The target was a type II toxin-antitoxin system RelE/ParE family toxin from Bilophila.

Target sequence: MSADQYYKVNWLRLALRDMREIATYIAQDSPKAGKAVVERIWQEGQRLCSLADRGRPGRVPGTRELVLDGLPYFLAYRVKGRTVQILRVIHTSRQWPLQ

Starting nanobody, numbered sequentially along the chain: QVQLQESGGGLVQAGGSLRLSCAGSGRTSGIFNRAWFRQAPGKEREFVSSIVKDDGSTVYRDSVKGRFTIARDNAANAVYLQMNSLKPEDTAVYYCAAFDLYELRFYWGQGTQVTVSS

A model of the two together, with the target as the first chain:
């Protein structure tokens, strides 16, 4: 990808809700850890602007998945034109997709 | 909460065409895409095609590209699969599916049999 043709990264409302829920859950034990995890997830998702094909083809057709190194989460996303749409932030222990 | 019903399957000679329909009912909010899968006897269920509900973006299995066309009608809560230039290897039970972003799961129809004779 050329440097002037990076993807725009768009976090869908459901993905932002996932981030808030993760932060709230972790903050019950450690507010600092909750903030740090969410900041790290945000940073990893933003990196897709230059590495949109870094994730693997997703288990749901039409999606991709980016496993977040060192965190028990992955991003479910899709690429449409020059936009990366982050659909959900999912814990790696969760059965996905169900059935 | 989400119900899917296929129709349009049948017996057809190789080179022929069929059009499958999938009527949906129940909740439509949160549904990311609609899809067709198929399963031949003794084989695993395999992806055929999908269409994103909100913008109509499509994906096709390589072996059906150029022969099959998925289409949607959001007002009717329906999806269709036009299958042209059918081959005996397309013989399978075809399932309609919908992926739900809220519950992170597929909803499935009952399936419709497609049989392609040589």
């Amino acid at each position: 990808m050329s440097a002037d043709q990076y993807y725009k990264v768009n976090w869908l409302r459901l993905a932002l809700r996932d981030m808030r829920e993760i932060a709230t859950y972790i903050a019950q034990d450690s507010p600092k850890a909750g903030k740090a995890v969410v900041e790290r997830i945000w940073q990893e998702g933003q990196r897709l602007c230059s590495l949109a094909d870094r994730g693997r083809p997703g288990r749901v057709p039409g999606t991709r998945e980016l496993v977040l190194d060192g965190l028990p989460y992955f991003l479910a996303y899709r690429v449409k034109g020059r936009t990366v749409q982050i659909l959900r932030v999912i814990h790696t222990s969760r059965q996905w997709p169900l059935q | 909460q989400v119900q899917l019903q296929e129709s349009g399957g049948g017996l057809v000679q190789a080179g022929g065409s069929l059009r499958l329909s999938c009527a949906g009912s129940g909740r439509t909010s949160g549904i990311f895409n609609r899809a067709w899968f198929r399963q031949a006897p003794g084989k695993e269920r395999e992806f055929v095609s999908s269409i994103v509900k909100d913008d109509g973006s499509t994906v096709y299995r390589d072996s059906v590209k150029g022969r099959f066309t998925i289409a949607r009608d959001n007002a009717a809560n329906a999806v269709y699969l036009q299958m042209n230039s059918l081959k005996p290897e397309d013989t399978a039970v075809y399932y309609c599916a919908a992926f739900d972003l809220y519950e992170l799961r597929f909803y499935w129809g009952q399936g419709t049999q497609v049989t392609v004779s040589s």

Every structure and binding effect I describe came from a model's predictions, and none should be taken as an experimental finding.

## Step 1: D55S

With D55S, the nanobody was predicted to bind the target far more loosely than the starting design, our first reference. Asp55, in CDR2, had formed salt bridges with the target's Arg78 and Lys80 and rested against that lysine. With serine there, no reliable complex emerged. A small, neutral side chain cannot balance those positive charges, which suggested that the carboxylate was an anchor.

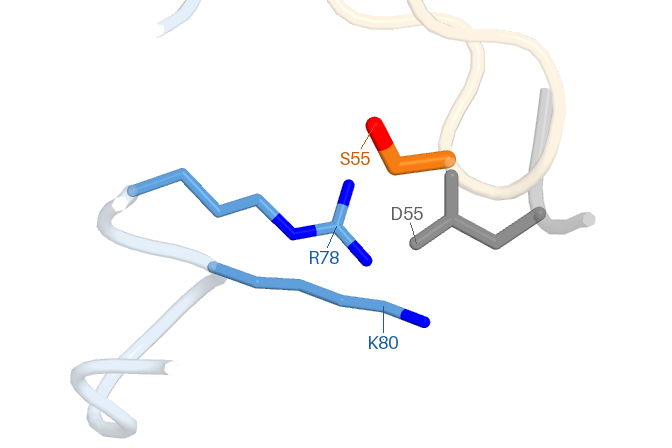
D55S beside the target's Arg78 and Lys80, with the old side chain in gray, the new one in orange and target residues in blue. Throughout, dashed lines are the polar contacts of just the one model drawn; a bond that most other predictions lack is treated as absent in the text.

## Step 2: L104V

L104V weakened predicted binding. Leu104, in CDR3, had nestled among the target's Arg88, Ile90, Arg94 and Trp96, while its backbone hydrogen-bonded to that of the target's Leu98. The valine variant could not be placed with confidence. Valine is shorter and branches nearer the backbone, so it may have filled this pocket poorly.

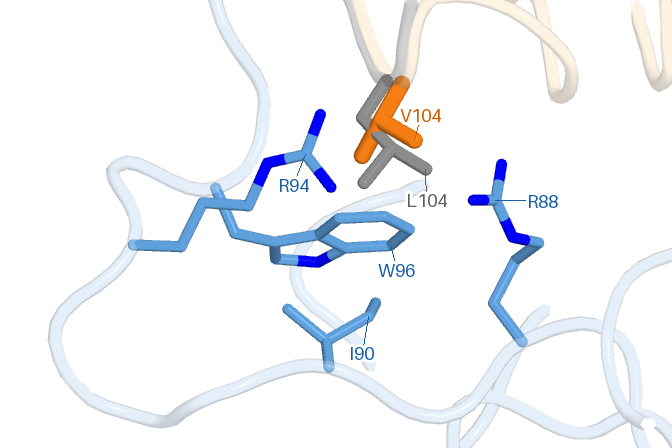
L104V among the target's Arg88, Ile90, Arg94 and Trp96.

## Step 3: L101S

Carrying L101S, the nanobody was expected to bind much less readily. Leu101, also in CDR3, had leaned on the target's Leu14 and made a backbone hydrogen bond to its Arg88. Serine left the binding geometry uncertain. It retains the backbone atoms for that bond, so the likelier cost was the missing hydrophobic side chain.

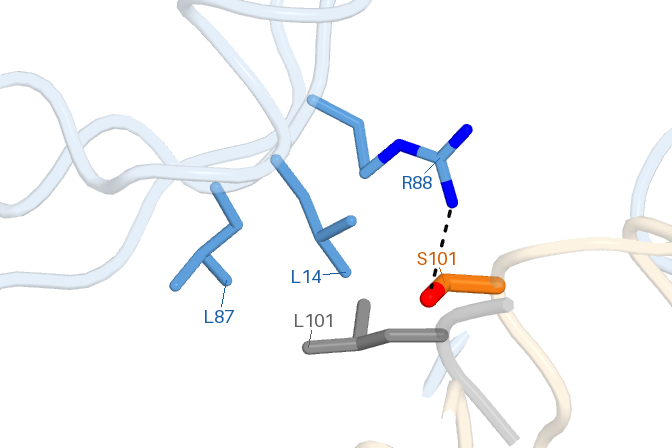
L101S with the target's Leu14, Leu87 and Arg88.

## Step 4: E103L

The modelled interaction benefited from E103L, and this variant became the reference. The CDR3 glutamate had only grazed the target's Arg94 and Leu98, and the leucine only grazed Leu98, so direct contact explained little.

Look instead at its neighbors. The binder's Leu101 now packed against the target's Arg88, and the backbone of Tyr102 gained a hydrogen bond to the same arginine. Meanwhile, the binder's Phe32 left the target's Thr63, and its Ser57 lost a hydrogen bond to Arg78. Exchanging a charge for a hydrophobic group may have let CDR3 settle more favorably.

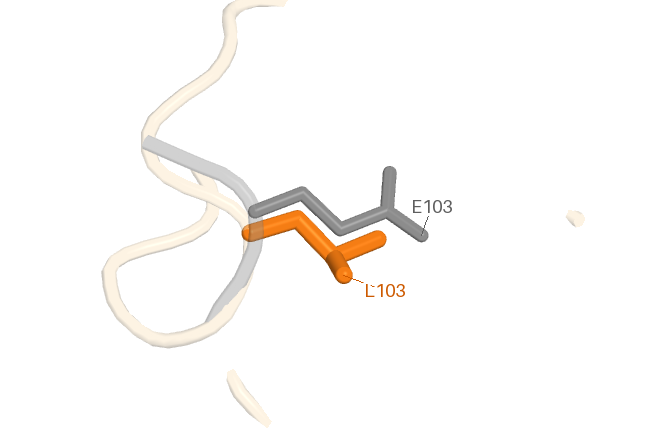
E103L, with no target residue near enough to be drawn.

## Step 5: L101I and R105K

As for binding, the variant with L101I and R105K was predicted to be severely impaired. In the reference, Leu101 touched the target's Leu14, Leu87 and Arg88. Isoleucine kept the rest, including the backbone hydrogen bond, but lost Leu87. Next along CDR3, Lys105 lay against the target's Leu98 as arginine had, and the framework's Trp108 gained a hydrogen bond to the target's Gln99. Leucine's shape may have mattered at 101, but I could not separate the two substitutions.

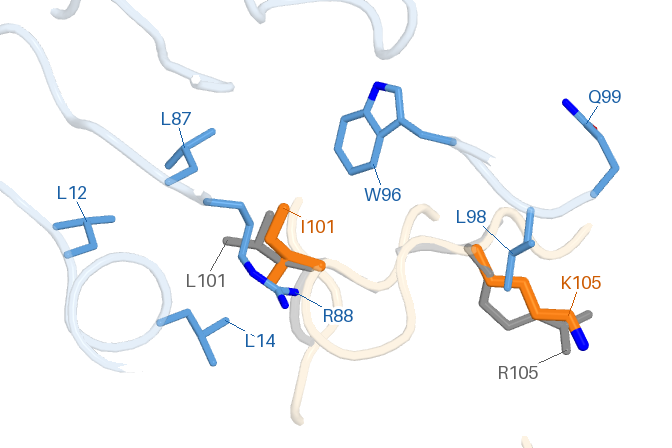
L101I and R105K with target residues including Leu14, Leu87, Arg88 and Leu98.

## Step 6: Y102L

With Y102L, the nanobody was computed to bind about as tightly as the reference, which stayed in place. The CDR3 tyrosine had lain against Leu14 and Arg17 on a target helix. Leucine gave up that packing but preserved the backbone hydrogen bond to the target's Arg88. Apparently the ring contributed little, for all the surface it touched.

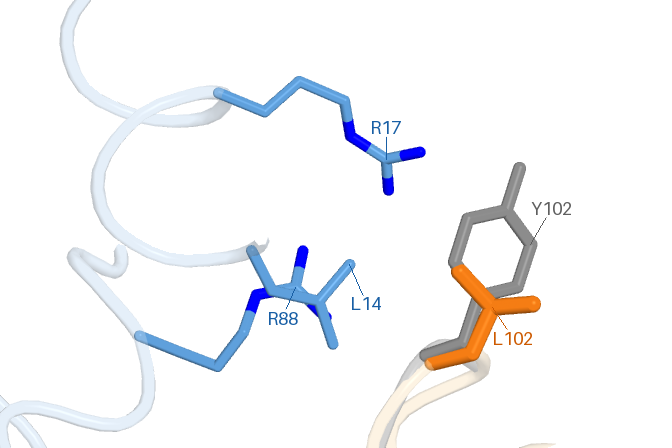
Y102L near the target's Leu14, Arg17 and Arg88.

## Step 7: F32M

F32M sharply weakened predicted binding. Phe32, in CDR1, had packed against Arg78 and Leu87 on the target's strands, and the methionine variant gave no trustworthy arrangement. Both residues are hydrophobic, but a flat, rigid ring probably suited the arginine and leucine better than a flexible chain did.

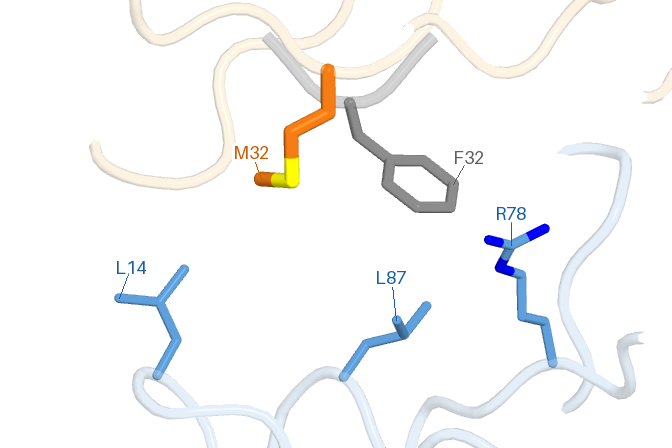
F32M near the target's Leu14, Arg78 and Leu87, with the variant laid onto the earlier design's pose.

## Step 8: D55N and L104D

Given D55N and L104D, the nanobody was expected to bind far less readily. No dependable complex was found. Asparagine kept roughly the shape of Asp55 but removed the charge that had paired with the target's Arg78 and Lys80. Aspartate at 104 brought a charge to where leucine had met the target's Ile90 and Trp96, albeit with arginines nearby. Either substitution could have been responsible.

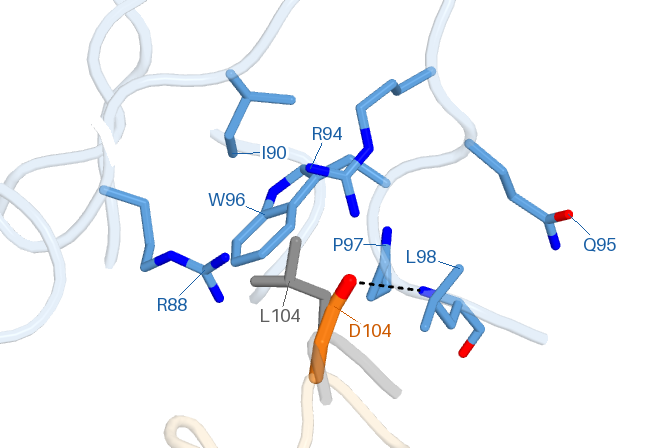
L104D amid target residues including Arg88, Ile90, Arg94 and Trp96.

## Step 9: F99W and L104M

The computed interaction suffered heavily with F99W and L104M. Phe99, in CDR3, had contacted the target's Val60, Trp96 and Pro97. Tryptophan lost the proline, whereas Met104 kept all of leucine's partners.

Further away, the binder's Phe37 left the target's Pro61, Val52 left Arg78, and Asp55 lost its salt bridge to Lys80, while Phe32 picked up the target's Gly62 and Thr63. The larger ring may have nudged the whole nanobody aside, though methionine was never tested alone.

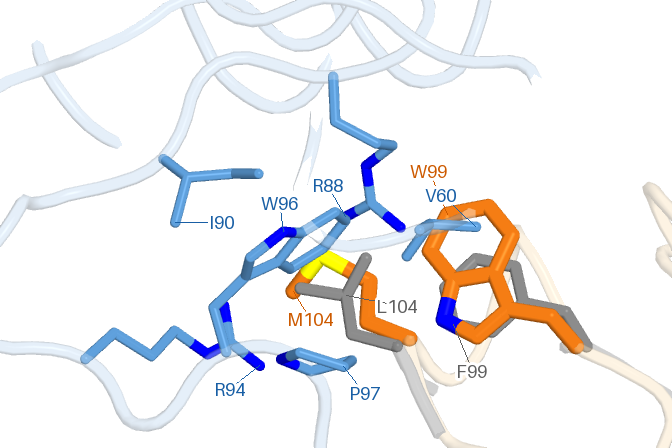
F99W and L104M with the target's Val60, Arg88, Ile90, Arg94, Trp96 and Pro97.

## Step 10: L103D and L104I

In binding terms, the variant with L103D and L104I was modelled as greatly impaired. Asp103 merely brushed the target's Leu98, as leucine had. Ile104 held on to the target's Arg88 and Trp96 and the backbone bond to Leu98, but lost Ile90 and Arg94.

The contact changes from step 4 were also reversed, including the gains at the target's Arg88, and the binder's Phe37 came off Pro61. Restoring an acid at 103 and branching early at 104 were both plausible costs.

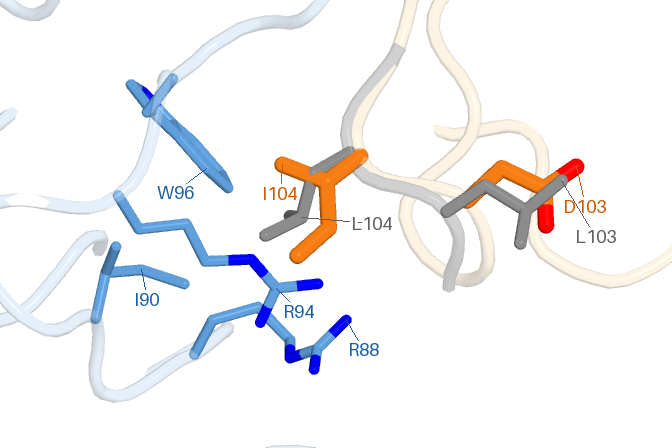
L103D and L104I with the target's Arg88, Ile90, Arg94 and Trp96.

## Step 11: F106H

With F106H, the nanobody was predicted to bind more loosely. Phe106, late in CDR3, had packed on the target's Val60 and Pro97 and shared a backbone hydrogen bond with its Leu98. Histidine kept only the proline contact.

Elsewhere, the binder's Asp54 gained a salt bridge to the target's Arg78 as Asp55 lost its bridge to Lys80, and Phe32 gained Gly62 and Thr63 as Phe37 lost Pro61. Perhaps the smaller, more polar ring supported the backbone pairing less well.

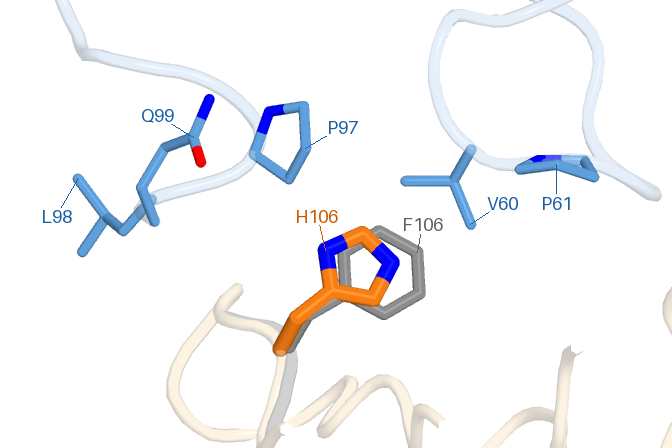
F106H near the target's Val60, Pro97 and Leu98.

## Step 12: S57T

S57T had essentially no effect on predicted binding, and it was not carried forward. In this reference, the CDR2 serine sat at the fringe of the target's Arg78 and Lys80, and threonine did likewise. The extra methyl group seemed to find neither a partner nor an obstacle.

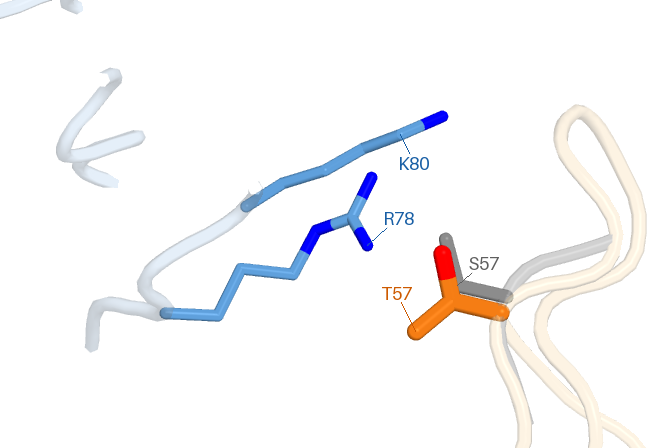
S57T beside the target's Arg78 and Lys80.

## Step 13: F99Y

Bearing F99Y, the nanobody was expected to bind much less readily. Yet tyrosine touched the target's Val60, Trp96 and Pro97 just as phenylalanine had, and the binder even regained its Phe32 contact with Thr63 and its Ser57 hydrogen bond to Arg78. The contacts did not explain the drop. One possibility was that the added hydroxyl sat poorly in these hydrophobic surroundings.

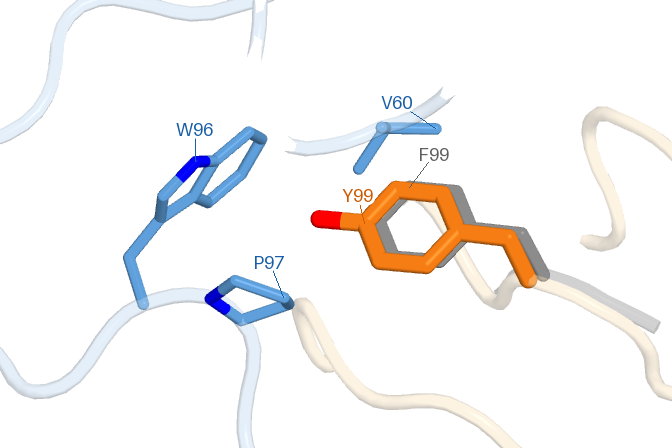
F99Y against the target's Val60, Trp96 and Pro97.

## Step 14: Y102L and F106Y

The predicted interaction benefited from Y102L with F106Y, and both entered the reference. Leu102 again dropped the packing on the target's Leu14 and Arg17 while keeping its backbone bond to Arg88. Tyr106 lost the target's Val60 but retained Pro97 and, unlike histidine, the backbone bond to Leu98. The binder's Phe37 also left the target's Pro61.

Because Y102L alone had been neutral, the gain pointed to Tyr106, by itself or in combination. No new contact accounted for it.

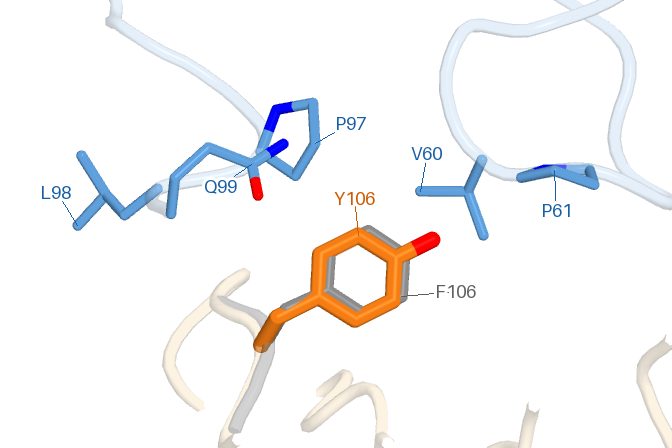
F106Y with target residues including Val60, Pro97 and Leu98.

## Step 15: N33D and D55W

On predicted binding, the variant with N33D and D55W was badly impaired. Its placement on the target was unresolved. Asn33, in CDR1, had only skimmed the target's Val60 and Pro61, which offered an aspartate no complementary charge. Tryptophan replaced the acid facing the target's Arg78 and Lys80 with neutral bulk. Losing those salt bridges was a likely cause, although N33D could have contributed.

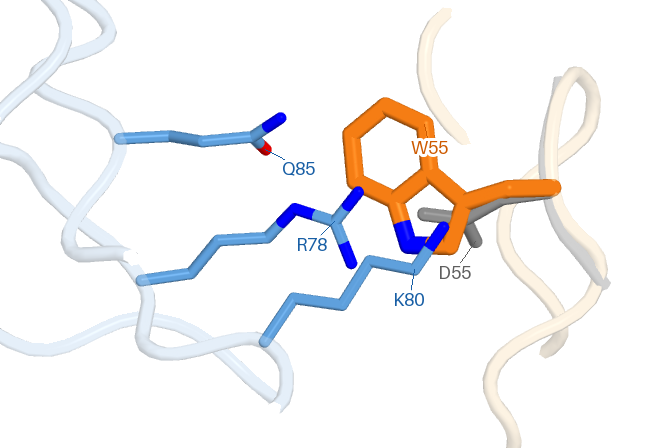
D55W near the target's Arg78, Lys80 and Gln85, with the variant laid onto the earlier design's pose.

## Step 16: D55S and L103F

With D55S and L103F, the nanobody was computed to bind far more loosely. Again the model found no convincing complex. Leu103 had made only glancing contact with the target's Arg94 and Leu98, while Asp55 had supplied the salt bridges to Arg78 and Lys80. D55S alone had caused a large drop in step 1, so we learned little about phenylalanine at 103.

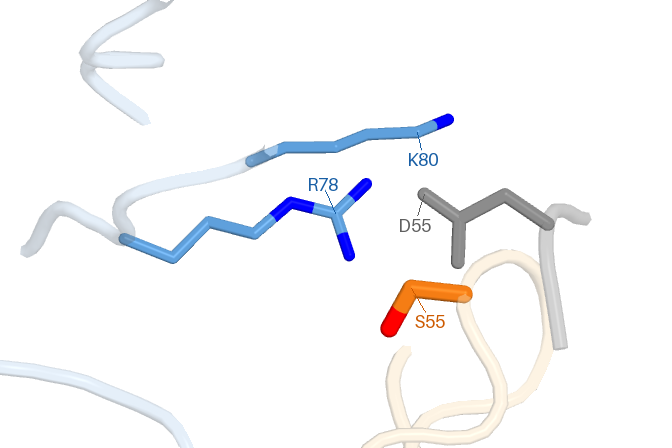
D55S beside the target's Arg78 and Lys80.

## Step 17: N33L and R34M

N33L with R34M improved predicted binding, and this variant became the reference. Both substitutions lay in CDR1. Leu33, like asparagine, only skimmed the target's Val60 and Pro61, and neither arginine nor methionine at 34 made steady contact.

The gains appeared elsewhere, as hydrogen bonds from the binder's Ser57 to the target's Arg78 and from Trp108 to Gln99. The more hydrophobic pair may have adjusted how the nanobody sat, but neither could be credited alone.

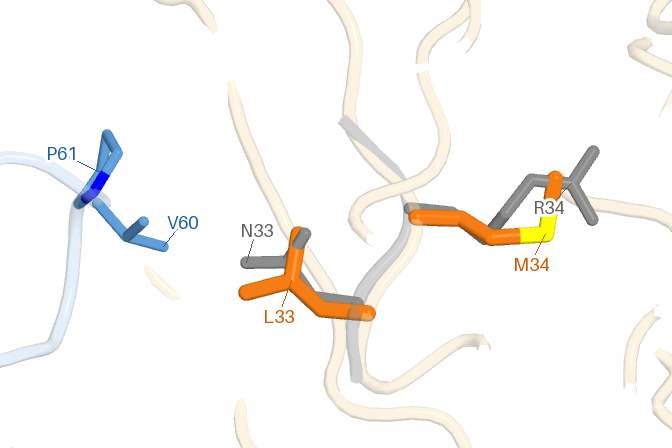
N33L and R34M with the target's Val60 and Pro61.

## The resulting design

The best design overall carried N33L, R34M, Y102L, E103L and F106Y. It was predicted to bind far better than the starting nanobody, with a confidently modelled interface.

Final sequence: QVQLQESGGGLVQAGGSLRLSCAGSGRTSGIFLMAWFRQAPGKEREFVSSIVKDDGSTVYRDSVKGRFTIARDNAANAVYLQMNSLKPEDTAVYYCAAFDLLLLRYYWGQGTQVTVSS

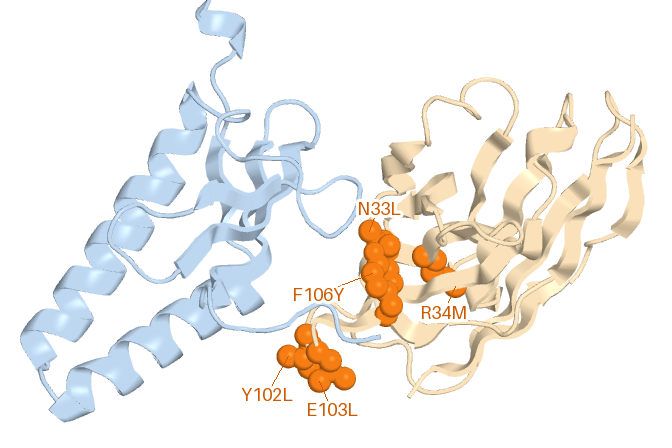
The whole final complex, with the target in pale blue, the binder in pale orange and side chains that differ from the start as orange spheres.

## What this target wanted

The predictions favored an acid at binder position 55, facing the target's Arg78 and Lys80, with Phe32 packed against Arg78 and Leu87. In CDR3, they favored Phe99 against the target's Val60 and Trp96, Leu101 against Leu14, Leu87 and Arg88, and Leu104 in the pocket of Arg88, Ile90, Arg94 and Trp96. At 106, they preferred phenylalanine or tyrosine over the target's Pro97, with the backbone paired to Leu98.

They argued against neutralizing position 55, against methionine at 32 or histidine at 106, and against adding a hydroxyl at 99 or shortening 101 or 104. Even close relatives of the residues at 99, 101 and 104 fared poorly, though several were tried only in pairs.

There was more freedom at the edges. Positions 57 and 102 each tolerated a substitution, and the predictions favored leucine over glutamate at 103 and the leucine and methionine pair at 33 and 34, where the side chains hardly met the target at all.